The starting design was a nanobody directed at the regulatory protein MunI from Candidatus Roizmanbacteria.

Starting nanobody: QVQLVETGGGLVQAGGSLRLSCVASGGTSSIFIRGWFRQAPGKERDFVAGIIIADGLTYYQDSVKGRFTISRDNAKNTVYLQMNSLKPEDTAVYYCKAIVVDEEFDGLIYEVWGRGTLVTVSS

Target: MKYKHTYGRLGKEISRIRKAKDISQDNLAVNCNIDRSYLSEIEEGKANPSLKILCNIADGLNIQISQLFINI

Predicted complex (target, then binder):
Amino acid sequence: MKYKHTYGRLGKEISRIRKAKDISQDNLAVNCNIDRSYLSEIEEGKANPSLKILCNIADGLNIQISQLFINI
Amino acid sequence: QVQLVETGGGLVQAGGSLRLSCVASGGTSSIFIRGWFRQAPGKERDFVAGIIIADGLTYYQDSVKGRFTISRDNAKNTVYLQMNSLKPEDTAVYYCKAIVVDEEFDGLIYEVWGRGTLVTVSS
Repeated sequence: MKYKHTYGRLGKEISRIRKAKDISQDNLAVNCNIDRSYLSEIEEGKANPSLKILCNIADGLNIQISQLFINI
Repeated sequence: QVQLVETGGGLVQAGGSLRLSCVASGGTSSIFIRGWFRQAPGKERDFVAGIIIADGLTYYQDSVKGRFTISRDNAKNTVYLQMNSLKPEDTAVYYCKAIVVDEEFDGLIYEVWGRGTLVTVSS
């Protein structure tokens, strides 16, 4: 399942960056206008967020969207 | 389905230059990002350079900045890696990569890898 591997690695990277910046899931979810439970599913690789959602997450983390794809 | 083929690898003396090419075929209008990674013997695959296709924004691993340049020719569906001032530490198999947004499958995102091309830099 080629999509599951990609979303698993994206979720791990989002979690890594969020934690490195000391941002809670609640705060990031508010900044991205998504439910915290949905963000949790994204970080666990259980969701398939659109590129638009990923861009919003990158903005909420104050990073360029490309940074989500460097380590995957 | 997108497929990627790298060419241009080989043996080069330290301080030399080499240009890698990566040709994409199949569904190439769906590609969001193209990039280069490398894997030295006994090491994990490591990022080298990337380009966002829509706006041409490029980004690099710090160790290659100023020496390597990623570029593209959209008409040929090709990205290049110009490698200058090569060092023995640059010896690796170089892989090109694409991040694809599959509009026919609800915008699902997946990655595609080439088979790799070997670059050996002799001292």

Every structure and outcome here came from computer prediction, with nothing measured in an assay. Residues are numbered sequentially along each chain, without an antibody numbering scheme.

The nanobody's F32, I33, F37, F47, I52, Y59 and I99 covered a largely hydrophobic target patch comprising L51, I65, S66, F69 and I70. CDR3 also reached the target's N-terminal segment, around Y3 and Y7, and its C-terminal I72.

## Candidate 1

D102Y, L108S and I109L altered CDR3. D102 had hydrogen-bonded to target Y3, L108 had rested against target Y3, Y7 and N48, and I109 against target Y7 and L51. Predicted binding was weaker. The pose shifted, Y102 found no stable partner, S108 only grazed the target, and L109 traded target L51 for L54 and F69. Losing hold of target Y3 may have contributed.

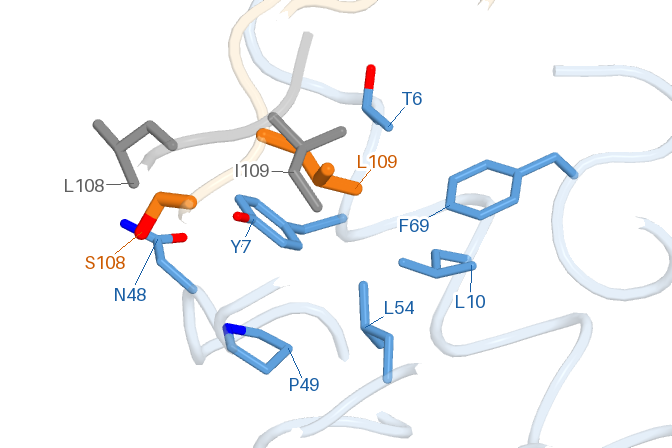
I109L and L108S near target Y7, N48, L54 and F69, with old side chains gray, new ones orange and target residues blue. Throughout, dashed lines are the polar contacts of just the one model drawn; a bond that most other predictions lack is treated as absent in the text.

## Candidate 2

The starting design next received D55N, F105R and I109V. D55 in CDR2 had no lasting contact, F105 brushed target Y3, and I109 lay against target Y7 and L51. Predicted affinity was essentially unchanged, and the substitutions were dropped. N55 and R105 remained peripheral, V109 preserved the isoleucine's contacts, and binder G107 gained a backbone hydrogen bond with target L51.

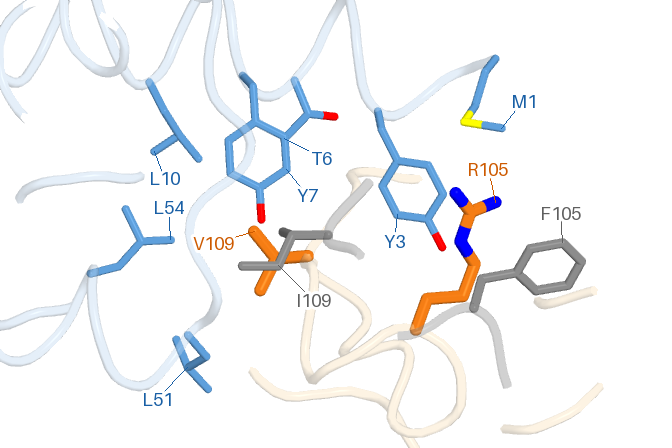
I109V and F105R with target Y3, Y7 and L51.

## Candidate 3

Y110L replaced a CDR3 ring that leaned on target K2 and Y3. It was predicted to impair binding. Leucine reached only target Y3, and binder D102 lost its hydrogen bond to that residue, suggesting that the ring helped organize this corner.

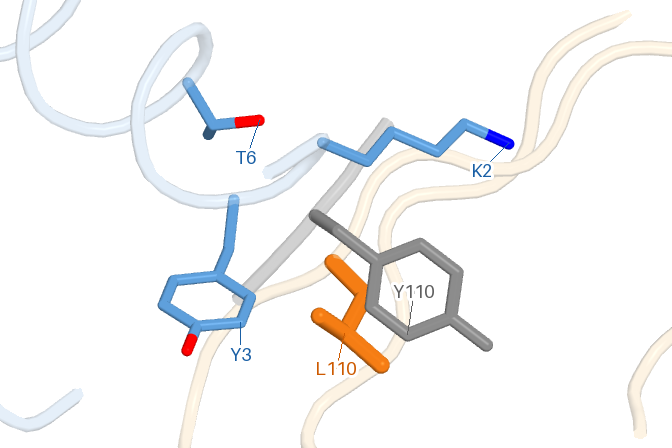
Y110L with target K2, Y3 and T6.

## Candidate 4

Y110E put an acid in place of the same ring beside target K2 and Y3. Predicted affinity fell. E110 touched target Y3 and formed a salt bridge with target K2, but the D102 hydrogen bond vanished again and binder I109 moved off target L51. An exposed charge pair apparently could not replace the tyrosine's broad surface.

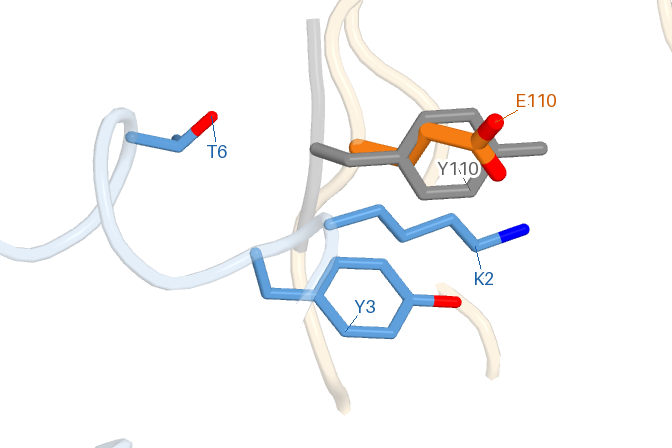
Y110E with target K2, Y3 and T6.

## Candidate 5

E111L exchanged a CDR3 glutamate that formed a salt bridge with target R9. The substitution was predicted to stabilize the complex, making this the best design so far. L111 settled against target T6 and I72, binder K97 added a hydrogen bond to the target's F69 backbone, and binder I33 reached target S66. Nonpolar packing probably suited this spot better than a charge that is costly to strip of water.

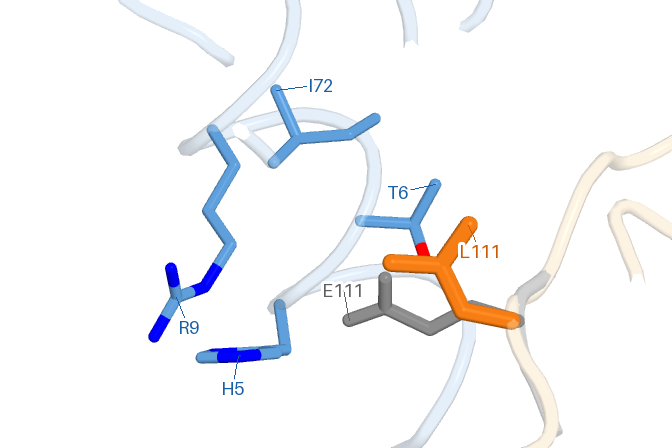
E111L with target T6, R9 and I72.

## Candidate 6

F105E, L108Q and I109V were added to candidate 5, where F105 touched target Y3, L108 lay against target Y3, Y7 and N48, and I109 against target L51. Predicted binding was stronger, and all three were carried forward in the new best design so far.

E105 and binder D102 formed salt bridges with target K2. Q108 kept the leucine's contacts and added a hydrogen bond to target N48. V109 retained target L51 and the backbone hydrogen bond to target Y7, while the G107 backbone bond seen in candidate 2 returned. Better polar pairing may explain the gain, but no single substitution could be credited.

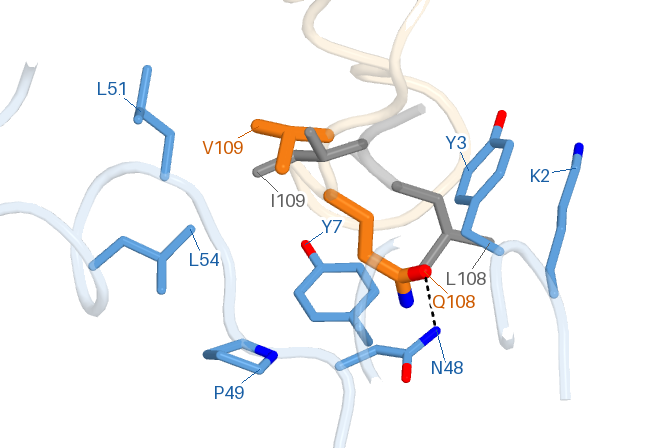
I109V and L108Q with target Y3, Y7, N48 and L51.

## Candidate 7

Q108P, V109I and L111E were made in candidate 6, at positions contacting target Y3, Y7 and N48, target L51, and target I72, respectively. Predicted affinity fell sharply. P108 touched only target Y3, I109 additionally reached target L54, and E111 swapped target I72 for R9. Proline's missing amide and the lost leucine packing were both plausible causes.

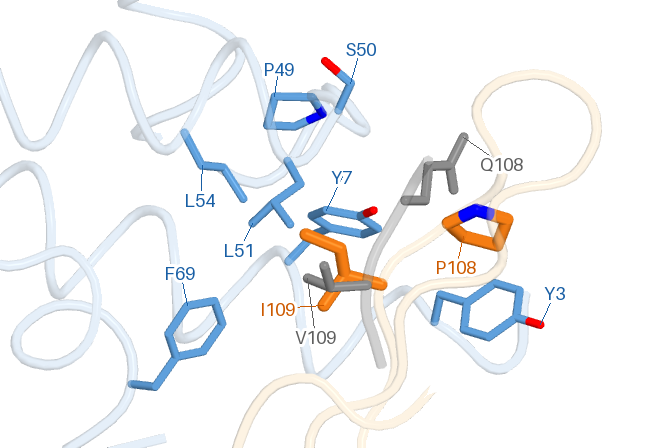
V109I and Q108P with target Y3, Y7, L51 and L54.

## Candidate 8

Y59L, K97R and E105G were combined. Y59 in CDR2 had covered target S66 and I70, K97 had bonded to the backbone of target F69 and I72, and E105 had paired with target K2. The set was predicted to destabilize the complex. L59 touched target S66 and Q67, and R97 kept the backbone bonds. G105 made no lasting contact and binder Q108 lost its bond to target N48, perhaps reflecting a looser loop.

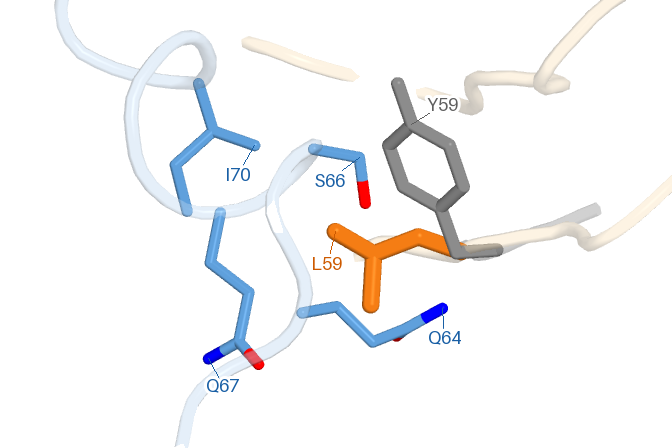
Y59L with target S66, Q67 and I70.

## Candidate 9

K97I changed only the lysine at the base of CDR3 that bonded to the backbone of target F69 and I72. Predicted binding was weaker. I97 had no stable contact, probably because a short hydrocarbon side chain can neither reach those backbone oxygens nor donate hydrogen bonds.

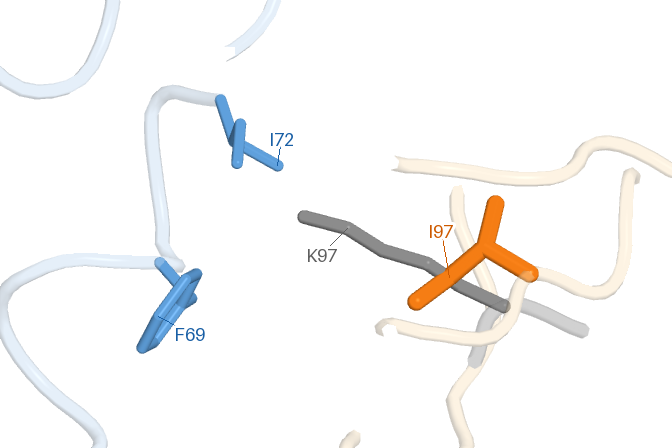
K97I with target F69 and I72.

## Candidate 10

D55N alone neutralized a CDR2 residue with no regular target partner. Predicted affinity held level, and candidate 6 was retained. N55 also stayed clear of the target, so this charge seemed unimportant.

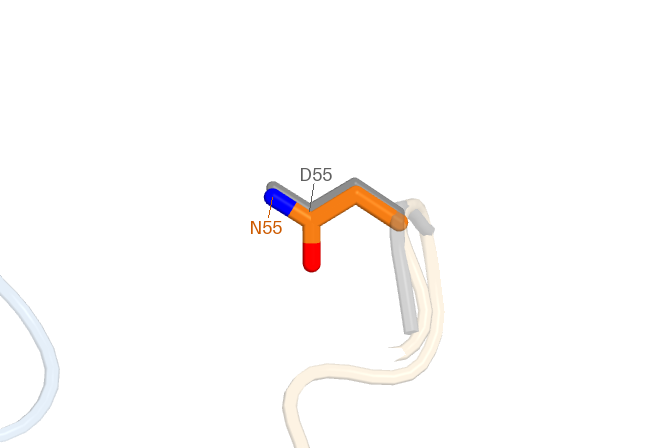
D55N, with no target residue close enough to be drawn.

## Candidate 11

Y59L by itself replaced the ring over target S66 and I70. Predicted binding was about the same, and the substitution was not kept. L59 maintained both contacts and added target Q67, suggesting that leucine sufficed here. Candidate 8's setback therefore more likely involved K97R or E105G.

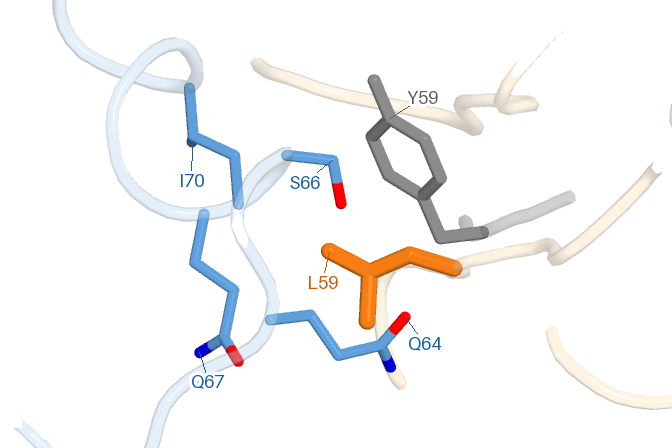
Y59L with target Q64, S66, Q67 and I70.

## Candidate 12

K97S, E105Y and Q108L altered residues that bonded to the target's C-terminal backbone, K2 and N48, respectively. Together they were predicted to impair binding. S97 had no stable partner, Y105 merely skimmed target Y3, and L108 kept the glutamine's packing without its hydrogen bond. Any of these polar losses could have mattered.

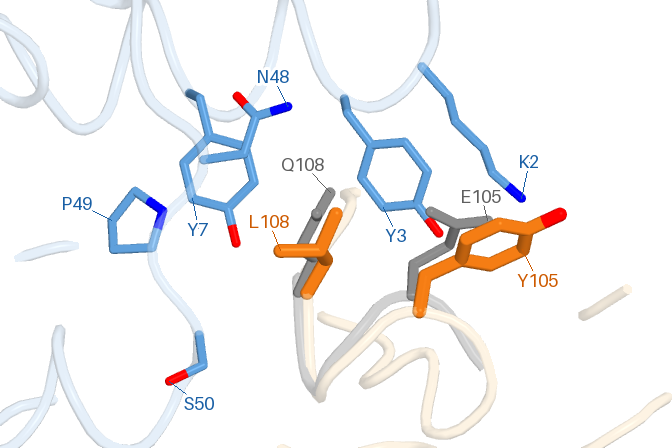
Q108L and E105Y with target K2, Y3, Y7 and N48.

## Candidate 13

A54S, Q108G and L111E came together. A54 in CDR2 had no persistent contact, Q108 sat against target Y3, Y7 and N48, and L111 against target I72. Predicted binding was much weaker, with no reliable pose from which to read contacts. Giving up packing at both 108 and 111 was a plausible cause.

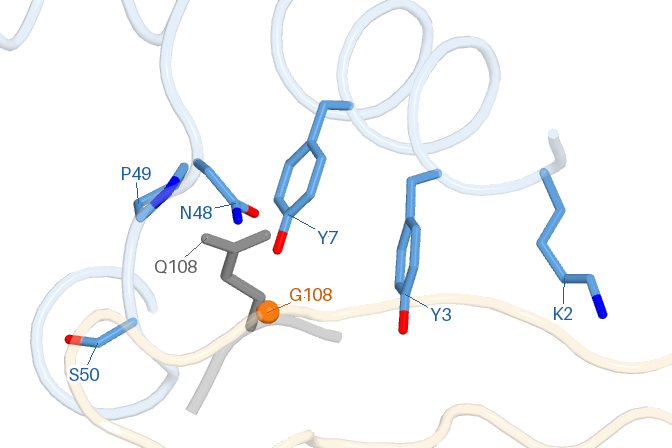
Q108G with target Y3, Y7 and N48.

## Candidate 14

I99K substituted the CDR3 isoleucine resting on target F69. Predicted affinity dropped steeply, and the binder could not be placed with confidence. The hydrophobic surface around target F69 probably could not accommodate a buried charge.

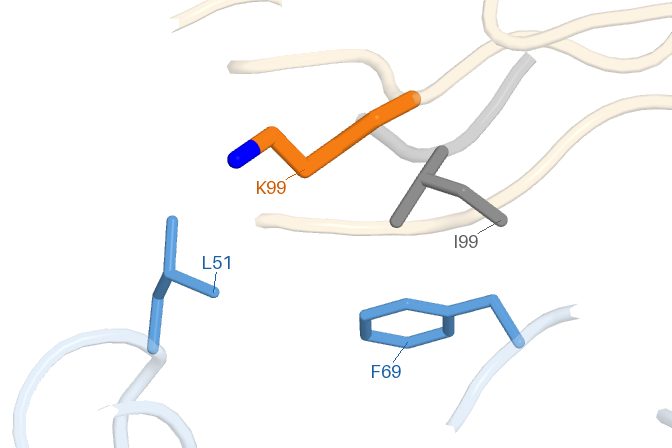
I99K laid onto the earlier design's pose, with target L51 and F69.

## Candidate 15

K97T put a small hydroxyl-bearing residue in place of the lysine bonded to the target's F69 and I72 backbone. It was predicted to destabilize the complex. Like isoleucine and serine, threonine made no lasting contact, whereas arginine had kept the bonds. The position appeared to need a long hydrogen-bond donor.

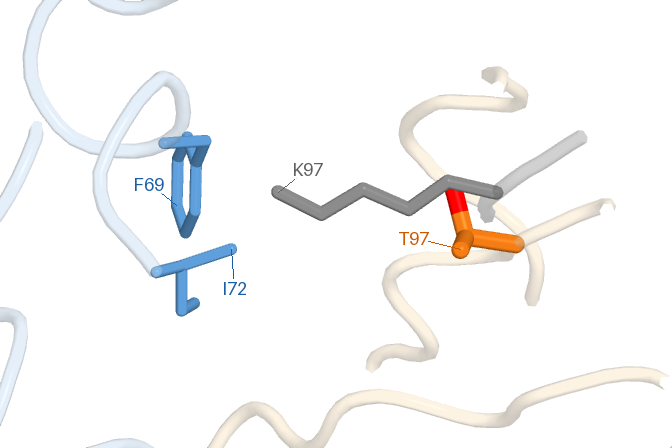
K97T with target F69 and I72.

## Candidate 16

L111E alone restored the original glutamate where leucine met target I72. The reversal was predicted to impair binding severely. The salt bridge to target R9 returned, but the packing on target I72 and binder K97's bond to target F69 disappeared. This supported a preference for nonpolar packing and could account for much of the decline in candidates 7 and 13.

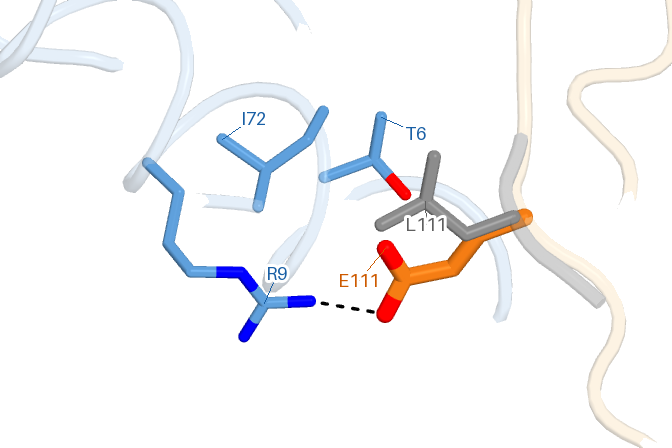
L111E with target T6, R9 and I72.

## Candidate 17

V109D replaced a valine that touched target L51 and bonded through its backbone to target Y7. Predicted binding was far weaker, and no dependable pose emerged. Aspartate is close to valine in size, so the likely problem was its charge among the target's leucines and aromatic rings.

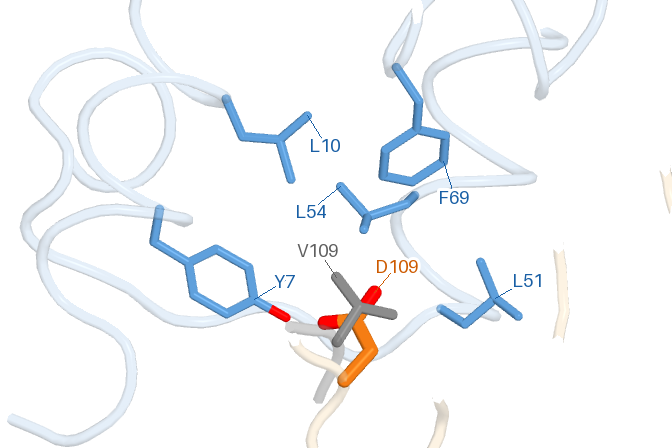
V109D laid onto the earlier design's pose, with target Y7, L10, L51, L54 and F69.

## Candidate 18

Q108I exchanged the glutamine that lay against target Y3 and Y7 and hydrogen-bonded to target N48. Predicted affinity fell markedly. I108 still touched all three but could not form the bond, and binder E105 lost target K2. The contacts did not fully explain the size of the drop, since leucine also lacked that bond and fared less badly in candidate 12. Branching next to the backbone may have strained the loop.

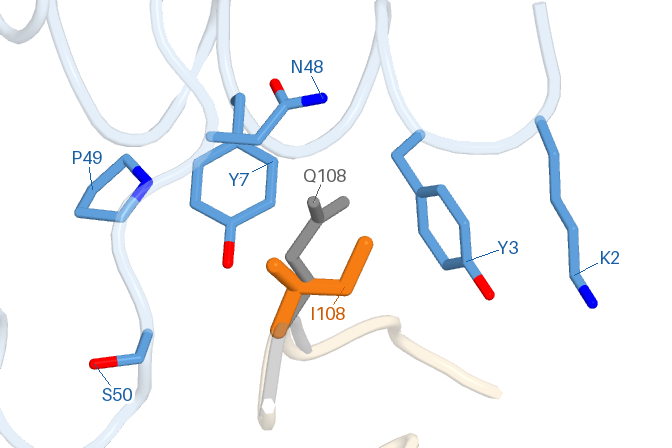
Q108I with target K2, Y3, Y7 and N48.

## The final design and what the target favors

Candidate 6 was the best overall, carrying F105E, L108Q, I109V and E111L. Its modelled interface was confident, and its predicted binding was much stronger than that of the starting design.

Final nanobody: QVQLVETGGGLVQAGGSLRLSCVASGGTSSIFIRGWFRQAPGKERDFVAGIIIADGLTYYQDSVKGRFTISRDNAKNTVYLQMNSLKPEDTAVYYCKAIVVDEEEDGQVYLVWGRGTLVTVSS

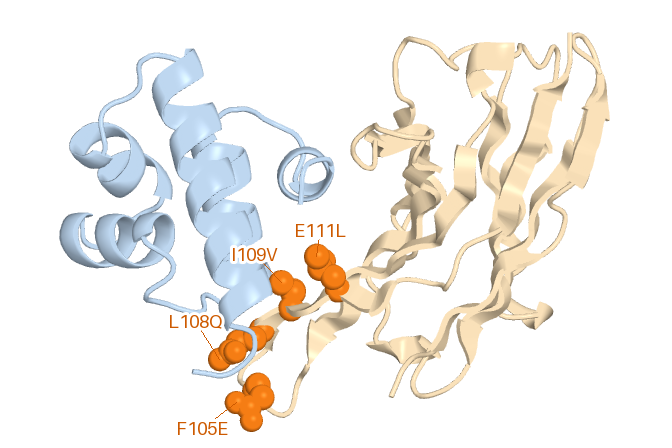
The whole final complex, with the target pale blue, the binder pale orange and side chains that differ from the start as orange spheres.

The predictions favored nonpolar binder side chains over the target's hydrophobic surface: isoleucine at 99 on target F69, valine or isoleucine at 109 on target L51, and leucine at 111 on target I72. Binder F32, I33, F37 and F47 completed this cover but were never varied. Position 59 accepted tyrosine or leucine, and 55 aspartate or asparagine.

Around that core, the predictions favored lysine at 97 to reach the target's C-terminal backbone, glutamine at 108 to pack and bond with target N48, and tyrosine at 110 beside target Y3. Acids at 102 and 105 complemented target K2, though neither was tested alone, and candidate 11 lost the E105 salt bridge at no evident cost.

The changes to avoid were charges at 99, 109 or 111, short side chains at 97, isoleucine at 108, and trading the ring at 110 for leucine or glutamate. At both 110 and 111, the predictions preferred packing to a salt bridge.